The target is an HTH luxR-type domain-containing protein from Vibrio.

Target sequence: MSAIFCEIGYHKARECFPELSERQFQCLMLYSLGVSYSDIGIKMECNYQSVQNTMSRMLAKFSVGSVPELRMVFFLRVMMR

Starting antibody Fv, numbered sequentially along each chain: VH: DVQLQESGPSLVKPSQTLSLTCSVTGDSVTNDGWSWIRKFPGNRLEYMGFVRDDGGAEYNPSLKSRISITRDTSKNQYYLDLNSVTTEDTATYYCANHVVPYWGQGTLVTVSA VL: DIVLTQSPATLSVTPGNSVSLSCRASQSIKENLHWYQQKSHESPRLLIKYADNLESGIPSRFSGSGSGTDFTLSINSVETEDFGMYFCQQSEDTPLTFGGGTKLEIK

In silico complex, binder last:
């Protein structure tokens, strides 16, 4: 984890998503920061398909139609709070 | 909203390579995984493979010696190449995002002499 | 490969009655099971994602249940527009696989 990501950005962003599990939040945050599904899987010790299923399942939680739209939700919440 | 559209030949001769293009609008091909699926006469669906968001490809082992899936991020397209086709490769070919929910309309490809 | 076995192969029903379609996986796929409807000459239409999550725009008479290896698609009060093929698909492991389908037809 970069020092900036772990220390300041993580705590502020985490508070914006109380409805997500740690696993869900970490996938969303890493994806939103441009990390590929493969690299998310390495960081979270799970396979590509598990990461993709986790991301895809979150669509219903935020009423969005695609995984990239989750990235917009992430930054809007973080930037507006 | 994401839309997918298949394009390519509708007729291919045996032993040739079947080449199809999927044009994606409403999303970047770099943001998700994108797959090719085919439906045979008789309603059997087969997942052929996909290109990952990082550009790597994964294939159904049943096709691994004959298939290539690639993408062009500047055109926002991804491609299917299926080598050494036979009449048994006659099917409707669909592009789709890797899991859910978007599918193209499908394109019928007939392999015959 | 994970095999999905759908039953029955054909299900005849009078409009207004309720039906259940079964999909059984050869190993646990957790909740990573999706249901599609496909009518002739159309692309598959997603109905249910992740076992029980109704896709936006799909009528509430459709519902899904199950986890692990046994899954059910239920249609409460079948309408004439519901006749066609129904497929399950798993996303737990690659290659992704489909069931053989259930044909829902008018009795």
């Amino acid at each position: 984890m970069s020092a900036i990501f772990c220390e300041i950005g993580y705590h502020k962003a985490r508070e914006c998503f109380p409805e997500l599990s740690e696993r869900q939040f970490q996938c969303l945050m890493l994806y939103s920061l441009g990390v590929s599904y493969s690299d998310i899987g390495i960081k979270m010790e799970c396979n590509y398909q598990s990461v993709q299923n986790t991301m895809s399942r979150m669509l219903a939680k935020f009423s969005v139609g695609s995984v990239p739209e989750l990235r917009m939700v992430f930054f809007l919440r973080v930037m507006m709070r | 909203d994401v839309q997918l559209q298949e394009s390519g030949p509708s007729l291919v001769k045996p032993s040739q390579t079947l080449s199809l293009t999927c044009s994606v609008t409403g999303d970047s091909v770099t943001n998700d995984g994108w797959s090719w699926i085919r439906k045979f006469p008789g309603n059997r669906l087969e997942y052929m493979g996909f290109v990952r968001d990082d550009g790597g490809a994964e294939y159904n082992p049943s096709l691994k010696s004959r298939i290539s899936i690639t993408r062009d991020t500047s055109k926002n397209q991804y491609y299917l190449d299926l080598n050494s086709v036979t009449t048994e490769d006659t099917a409707t070919y669909y592009c789709a995002n890797h899991v859910v929910p978007y599918w193209g309309q499908g394109t019928l490809v007939t392999v015959s002499a | 490969d994970i095999v999905l076995t759908q039953s029955p192969a054909t299900l005849s029903v009078t409009p207004g009655n309720s039906v259940s379609l079964s999909c059984r996986a050869s190993q646990s796929i957790k909740e990573n099971l999706h249901w599609y409807q496909q009518k002739s000459h159309e692309s598959p239409r997603l109905l249910i994602k992740y076992a029980d999550n109704l896709e936006s725009g799909i009528p509430s008479r459709f519902s899904g249940s199950g986890s692990g290896t046994d899954f059910t698609l239920s249609i409460n009060s079948v309408e004439t527009e519901d006749f066609g093929m129904y497929f399950c698909q798993q996303s737990e492991d690659t290659p992704l696989t489909f069931g053989g389908g259930t044909k829902l037809e008018i009795k």

All structures and binding effects here come from computation rather than measurement.

## Arginine and tyrosine

What does heavy-chain G33R + light-chain L96Y do to predicted affinity? It reduces it sharply. Heavy-chain G33 only grazes target Y48 and Q52, as light-chain L96 does target Q49. With the larger side chains, no reliable bound structure emerges. Crowding is a plausible cause, though either change could be responsible.

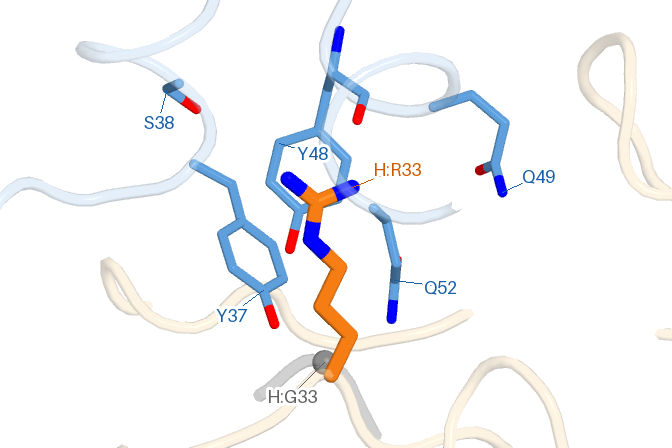
Heavy-chain G33R is overlaid on the earlier pose near target Y48, Q49 and Q52, with the old side chain gray, the new one orange and target residues blue. Here and below, any dashes link polar atoms that lie close in one sampled model; the text goes by what most predictions agree on, which may be fewer bonds.

## One hydroxyl added, one removed

What happens to modelled binding if we go with heavy-chain F50Y + light-chain T94A? It gets weaker. The tyrosine rests against target Y48 just as the phenylalanine does, with no hydrogen bond to show for its hydroxyl. The alanine gives up a faint touch on target Q49, and heavy-chain N31 stops packing against target P68.

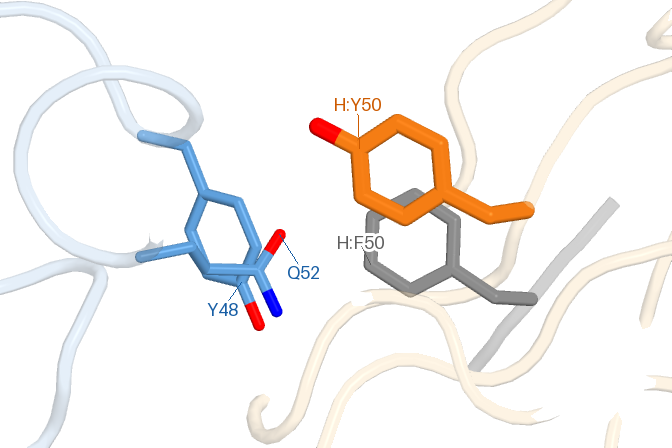
Heavy-chain F50Y is shown with target Y48 and Q52.

## Aspartate and a framework arginine

Could heavy-chain F50D + light-chain K49R boost binding? No, it is predicted to stay level. The aspartate loses the ring's contact with target Y48, while the arginine reaches from the framework to hydrogen-bond with target S56. Heavy-chain D32 also gains packing on target Y37, and heavy-chain V99 loses it on target Q52. The gains and losses may cancel, so we keep the starting design.

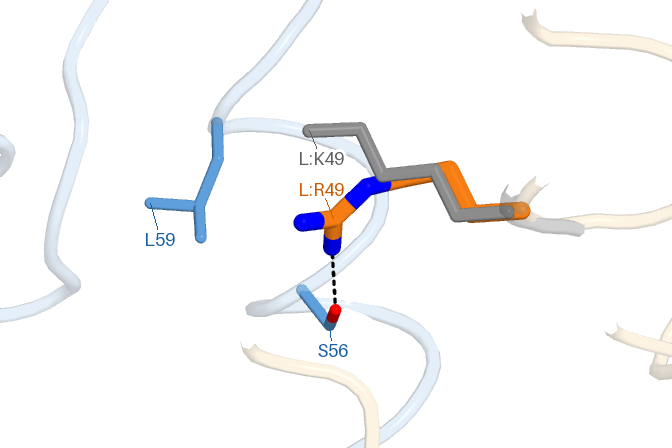
Light-chain K49R is shown with target S56 and L59.

## Phenylalanines and a methionine

How does heavy-chain G33F + heavy-chain Y102F + light-chain L96M affect predicted affinity? It lowers it greatly, leaving no dependable pose. Y102F removes the hydroxyl that can hydrogen-bond to the backbone of target G65. Bulk at heavy-chain 33 is again a suspect, but light-chain 96 changes again too, so the cause isn't isolated.

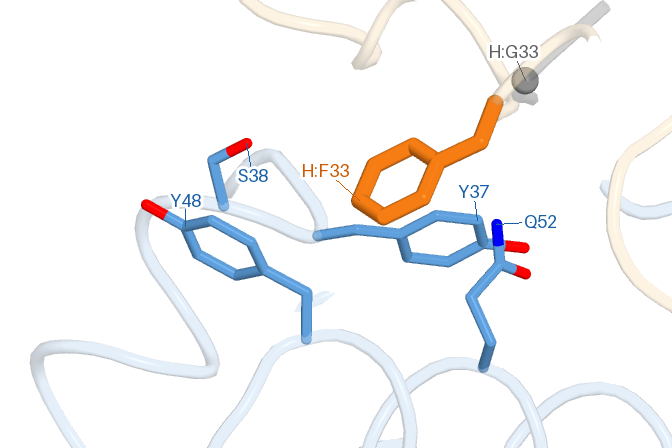
Heavy-chain G33F is shown with target Y37, S38, Y48 and Q52.

## Alanine and lysine

What happens to computed binding with heavy-chain G33A + heavy-chain R52K? It improves. Alanine's methyl group turns glycine's glancing contact into packing against target Y48. The lysine still lies against that ring, though it gives up arginine's hydrogen bond to target S38. A methyl may fill a space too tight for arginine or phenylalanine. The pair becomes the working design.

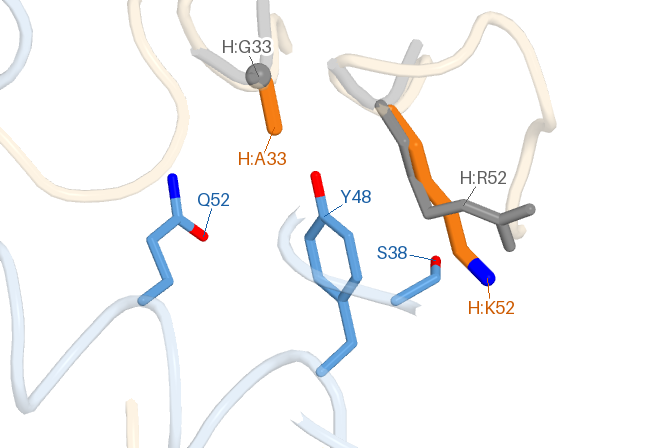
Heavy-chain R52K and G33A are shown with target S38, Y48 and Q52.

## Proline in the first heavy-chain loop

Could heavy-chain D32P + light-chain L96F strengthen binding? No, the prediction is about the same. Proline replaces the aspartate's hydrogen bonds to target Y37 and Q52 with packing on Y37, and phenylalanine sits against target Q49 as leucine does. Heavy-chain A33 loses its packing on target Y48, while heavy-chain H98 and light-chain S91 lose hydrogen bonds to Q49. The contacts don't explain why this costs so little.

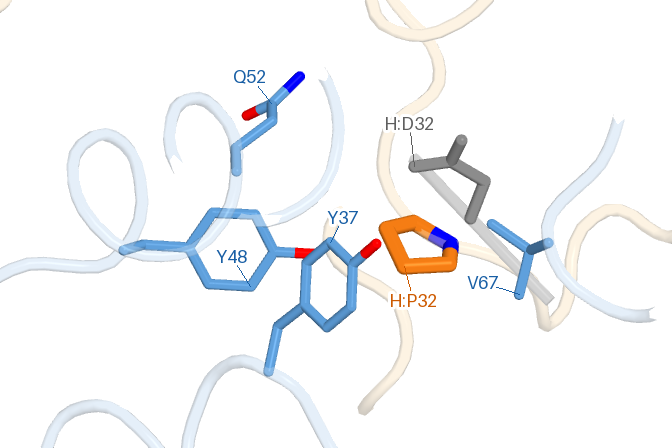
Heavy-chain D32P is shown with target Y37, Y48, Q52 and V67.

## Tyrosine and threonine

What does heavy-chain D53Y + heavy-chain H98T do to modelled affinity? It cuts it severely, and no convincing complex forms. In the working design, heavy-chain D53 hydrogen-bonds to target Y48 and the backbone of target Y37, while heavy-chain H98 bonds to target Q49 and leans on Q52. A bulky ring may not fit the first site, and a short threonine may not reach across the second.

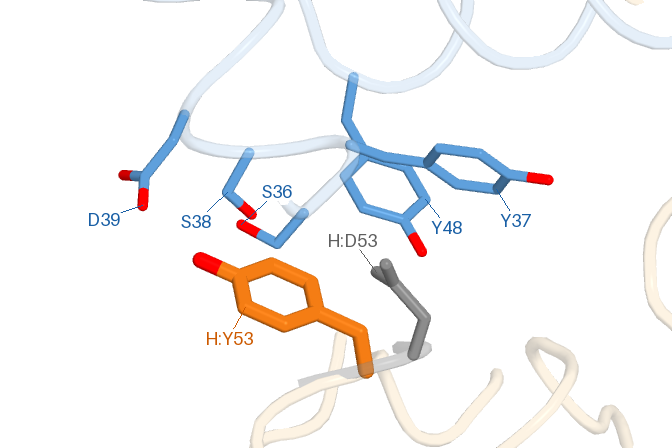
Heavy-chain D53Y is overlaid on the earlier pose near target S36, Y37, S38 and Y48.

## Serine and tyrosine

What happens to predicted binding if we choose heavy-chain N31S + heavy-chain V99Y? It weakens. Valine packs against target Q52, whereas tyrosine also reaches S56, L59 and V67 and hydrogen-bonds to the V67 backbone. The serine, however, barely reaches target P68 and loses the backbone hydrogen bond to target Y31. That loss may outweigh the gain, or the ring may fit less comfortably than its contacts suggest.

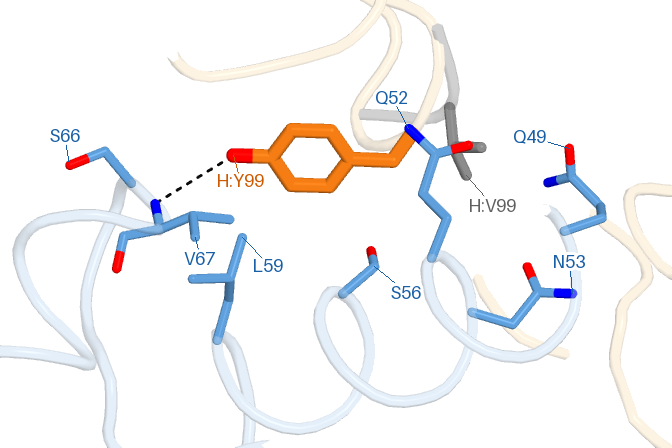
Heavy-chain V99Y is shown with target Q52, S56, L59 and V67.

## Glycine and glutamate

Could heavy-chain A33G + heavy-chain D53E raise affinity? No, it is expected to reduce it. Returning to glycine removes the methyl that packs against target Y48. Glutamate keeps hydrogen bonds to Y48 and the target's Y37 backbone, but the bond from its own backbone to Y48 disappears, as does the one between light-chain N32 and target R57. The result fits a preference for alanine, although the longer acid could also be responsible.

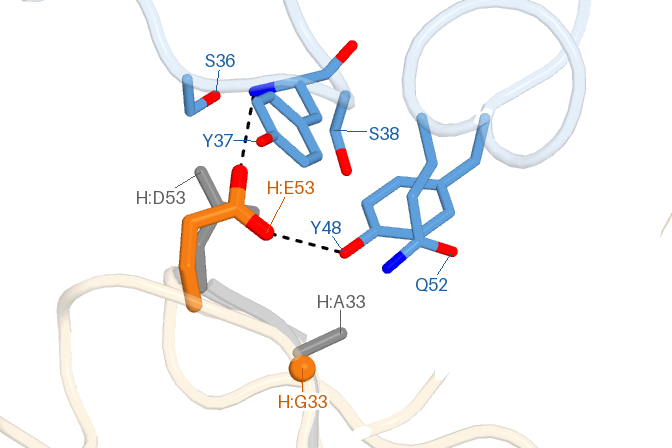
Heavy-chain D53E and A33G are shown with target S36, Y37, Y48 and Q52.

## Two trims on the light chain

What does light-chain E31D + light-chain Y50F do to computed affinity? It raises it. Glutamate only brushes target R57, but the shorter aspartate forms a salt bridge with it. Phenylalanine gives up tyrosine's hydrogen bonds to target N53 and S56 yet still packs against N53, S56 and R57, suggesting that the ring matters more than the hydroxyl. Heavy-chain V100 also gains contact with target L59. Both changes join the working design.

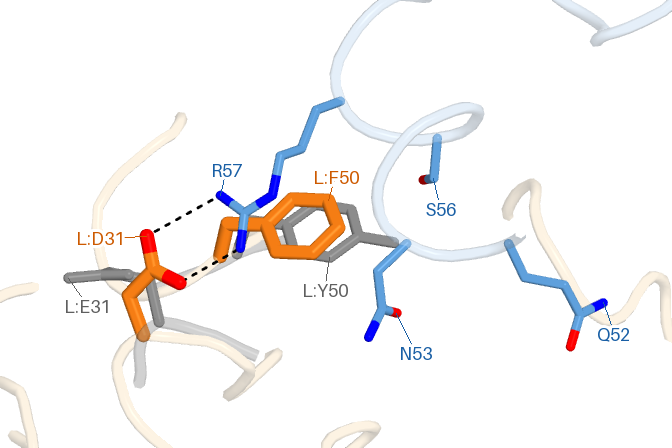
Light-chain Y50F and E31D are shown with target N53, S56 and R57.

## Serine and isoleucine

What happens to modelled binding with heavy-chain D27S + light-chain L96I? Very little. Packing on target P68 and Q49, respectively, fades to a light touch, and heavy-chain V100 slips off target L59. These contacts appear to contribute little, and the working design stays as it is.

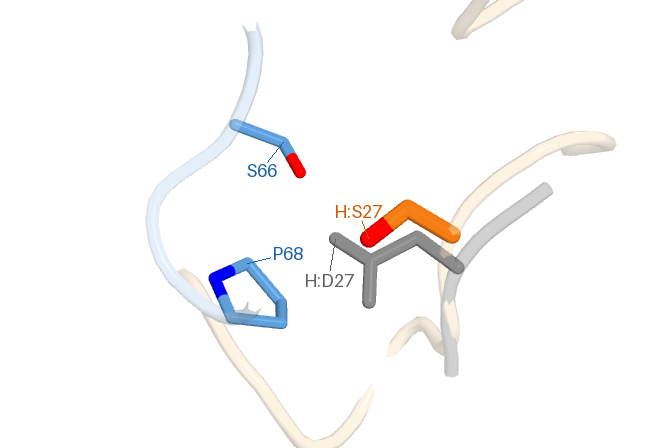
Heavy-chain D27S is shown with target S66 and P68.

## Branched side chains for charged ones

Could heavy-chain K52V + light-chain D31I tighten binding? No, it is predicted to weaken it drastically, with no trustworthy pose. Valine is probably too short to lie along target Y48 as lysine or arginine does, and isoleucine cannot form a salt bridge with target R57. Either loss could account for the result.

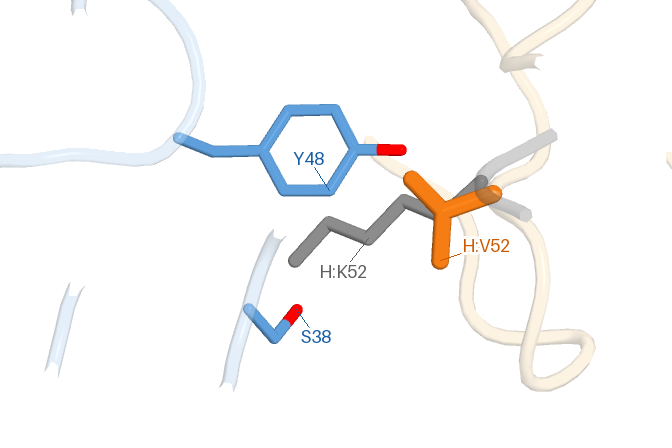
Heavy-chain K52V is overlaid on the earlier pose near target S38 and Y48.

## Glutamine, isoleucine and threonine

How does heavy-chain F50Q + heavy-chain V99I + light-chain S91T change predicted affinity? It increases it. Glutamine trades ring packing on target Y48 for a hydrogen bond to target Q52. Isoleucine keeps valine's contacts with Q52 and S56, extends to target M55, and hydrogen-bonds to S56 through its backbone. Threonine preserves serine's bonds to target Q49 and N53, while heavy-chain H98 stops packing on Q52.

A new polar partner and a little more hydrophobic filling plausibly explain the gain, though the credit can't be divided. All three changes carry forward.

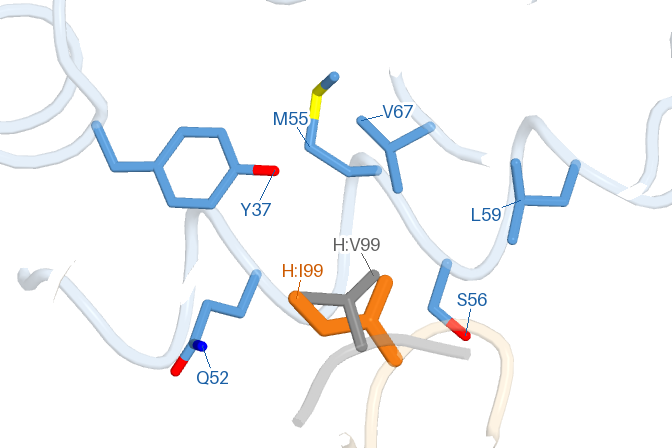
Heavy-chain V99I is shown with target Q52, M55 and S56.

## Asparagine and isoleucine

What happens to computed binding if we try heavy-chain D53N + light-chain F50I? It falls steeply, and the antibody shifts on the target. Asparagine keeps only packing on target S36, losing aspartate's hold on Y37 and Y48. Isoleucine makes no lasting contact where the ring covered target N53, S56 and R57. Heavy-chain N31 and D32 also lose contacts with target P68 and Y37, respectively. Similar size, or hydrophobicity alone, seems insufficient in at least one of these places.

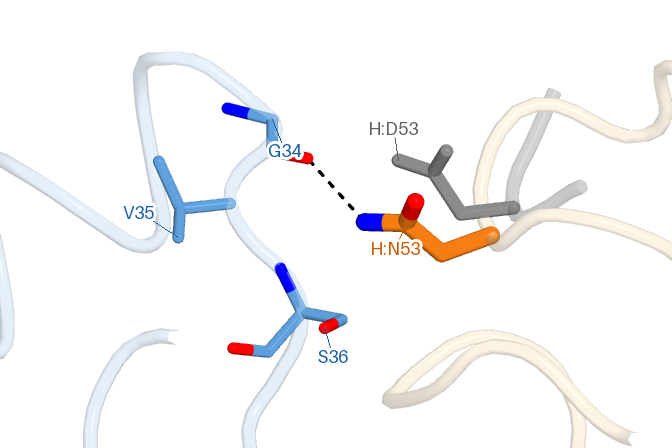
Heavy-chain D53N is shown with target G34, V35 and S36, with the old binder overlaid on the new pose.

## Glutamate and tyrosine

Could heavy-chain D53E + light-chain F50Y improve binding? No, the prediction is weaker. Glutamate adds hydrogen bonds to target S36 and the S38 backbone, and tyrosine restores those to target N53 and S56. But heavy-chain 53 again loses its backbone bond to target Y48, heavy-chain N31 loses its bonds to target Y31 and R71, and heavy-chain D27 leaves target P68. Local gains may come at the cost of fit elsewhere.

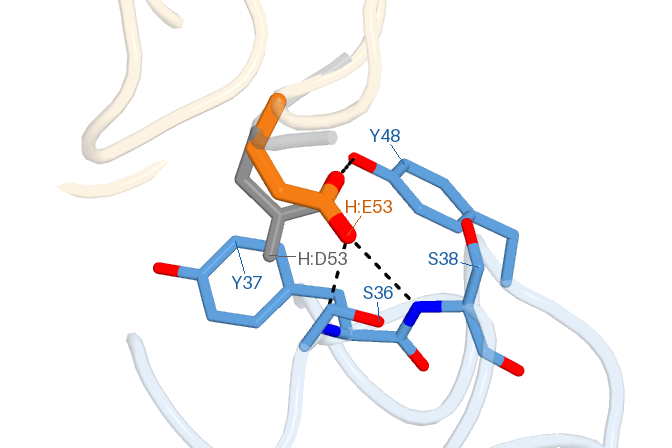
Heavy-chain D53E is shown with target S36, Y37, S38 and Y48.

## What the target wants

The best design carries heavy-chain G33A + F50Q + R52K + V99I and light-chain E31D + Y50F + S91T. It is predicted to bind far better than the start, with a confidently modelled interface.

Final sequence: VH: DVQLQESGPSLVKPSQTLSLTCSVTGDSVTNDAWSWIRKFPGNRLEYMGQVKDDGGAEYNPSLKSRISITRDTSKNQYYLDLNSVTTEDTATYYCANHIVPYWGQGTLVTVSA VL: DIVLTQSPATLSVTPGNSVSLSCRASQSIKDNLHWYQQKSHESPRLLIKFADNLESGIPSRFSGSGSGTDFTLSINSVETEDFGMYFCQQTEDTPLTFGGGTKLEIK

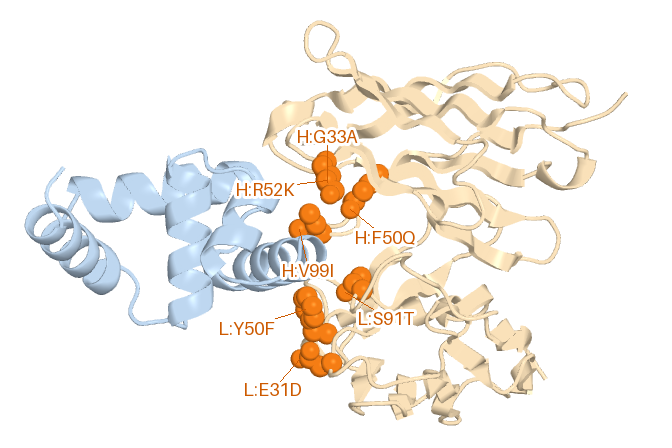
The final complex is shown with the target pale blue, the binder pale orange and side chains that differ from the start as orange spheres.

Around target Y37 and Y48, the predictions favor a small alanine at heavy-chain 33, a long lysine at heavy-chain 52 and aspartate at heavy-chain 53. For target Q49 and Q52, they favor polar partners in heavy-chain Q50 and H98, with heavy-chain I99 packing toward target M55 and S56. Along target N53 to R57, they favor an aromatic ring at light-chain 50, a short acid at light-chain 31 and a small hydroxyl side chain at light-chain 91. Heavy-chain N31, which meets target Y31, P68 and R71, looks worth keeping, while heavy-chain 27 and 32 appear more forgiving.

Because every variant combines changes, these preferences are inferences. The predictions argue against bulk at heavy-chain 33, replacing heavy-chain D53, removing the light-chain 50 ring, and putting branched hydrophobic residues at heavy-chain 52 and light-chain 31 together. They favor modest adjustments that preserve the surrounding fit over simply adding hydrogen bonds.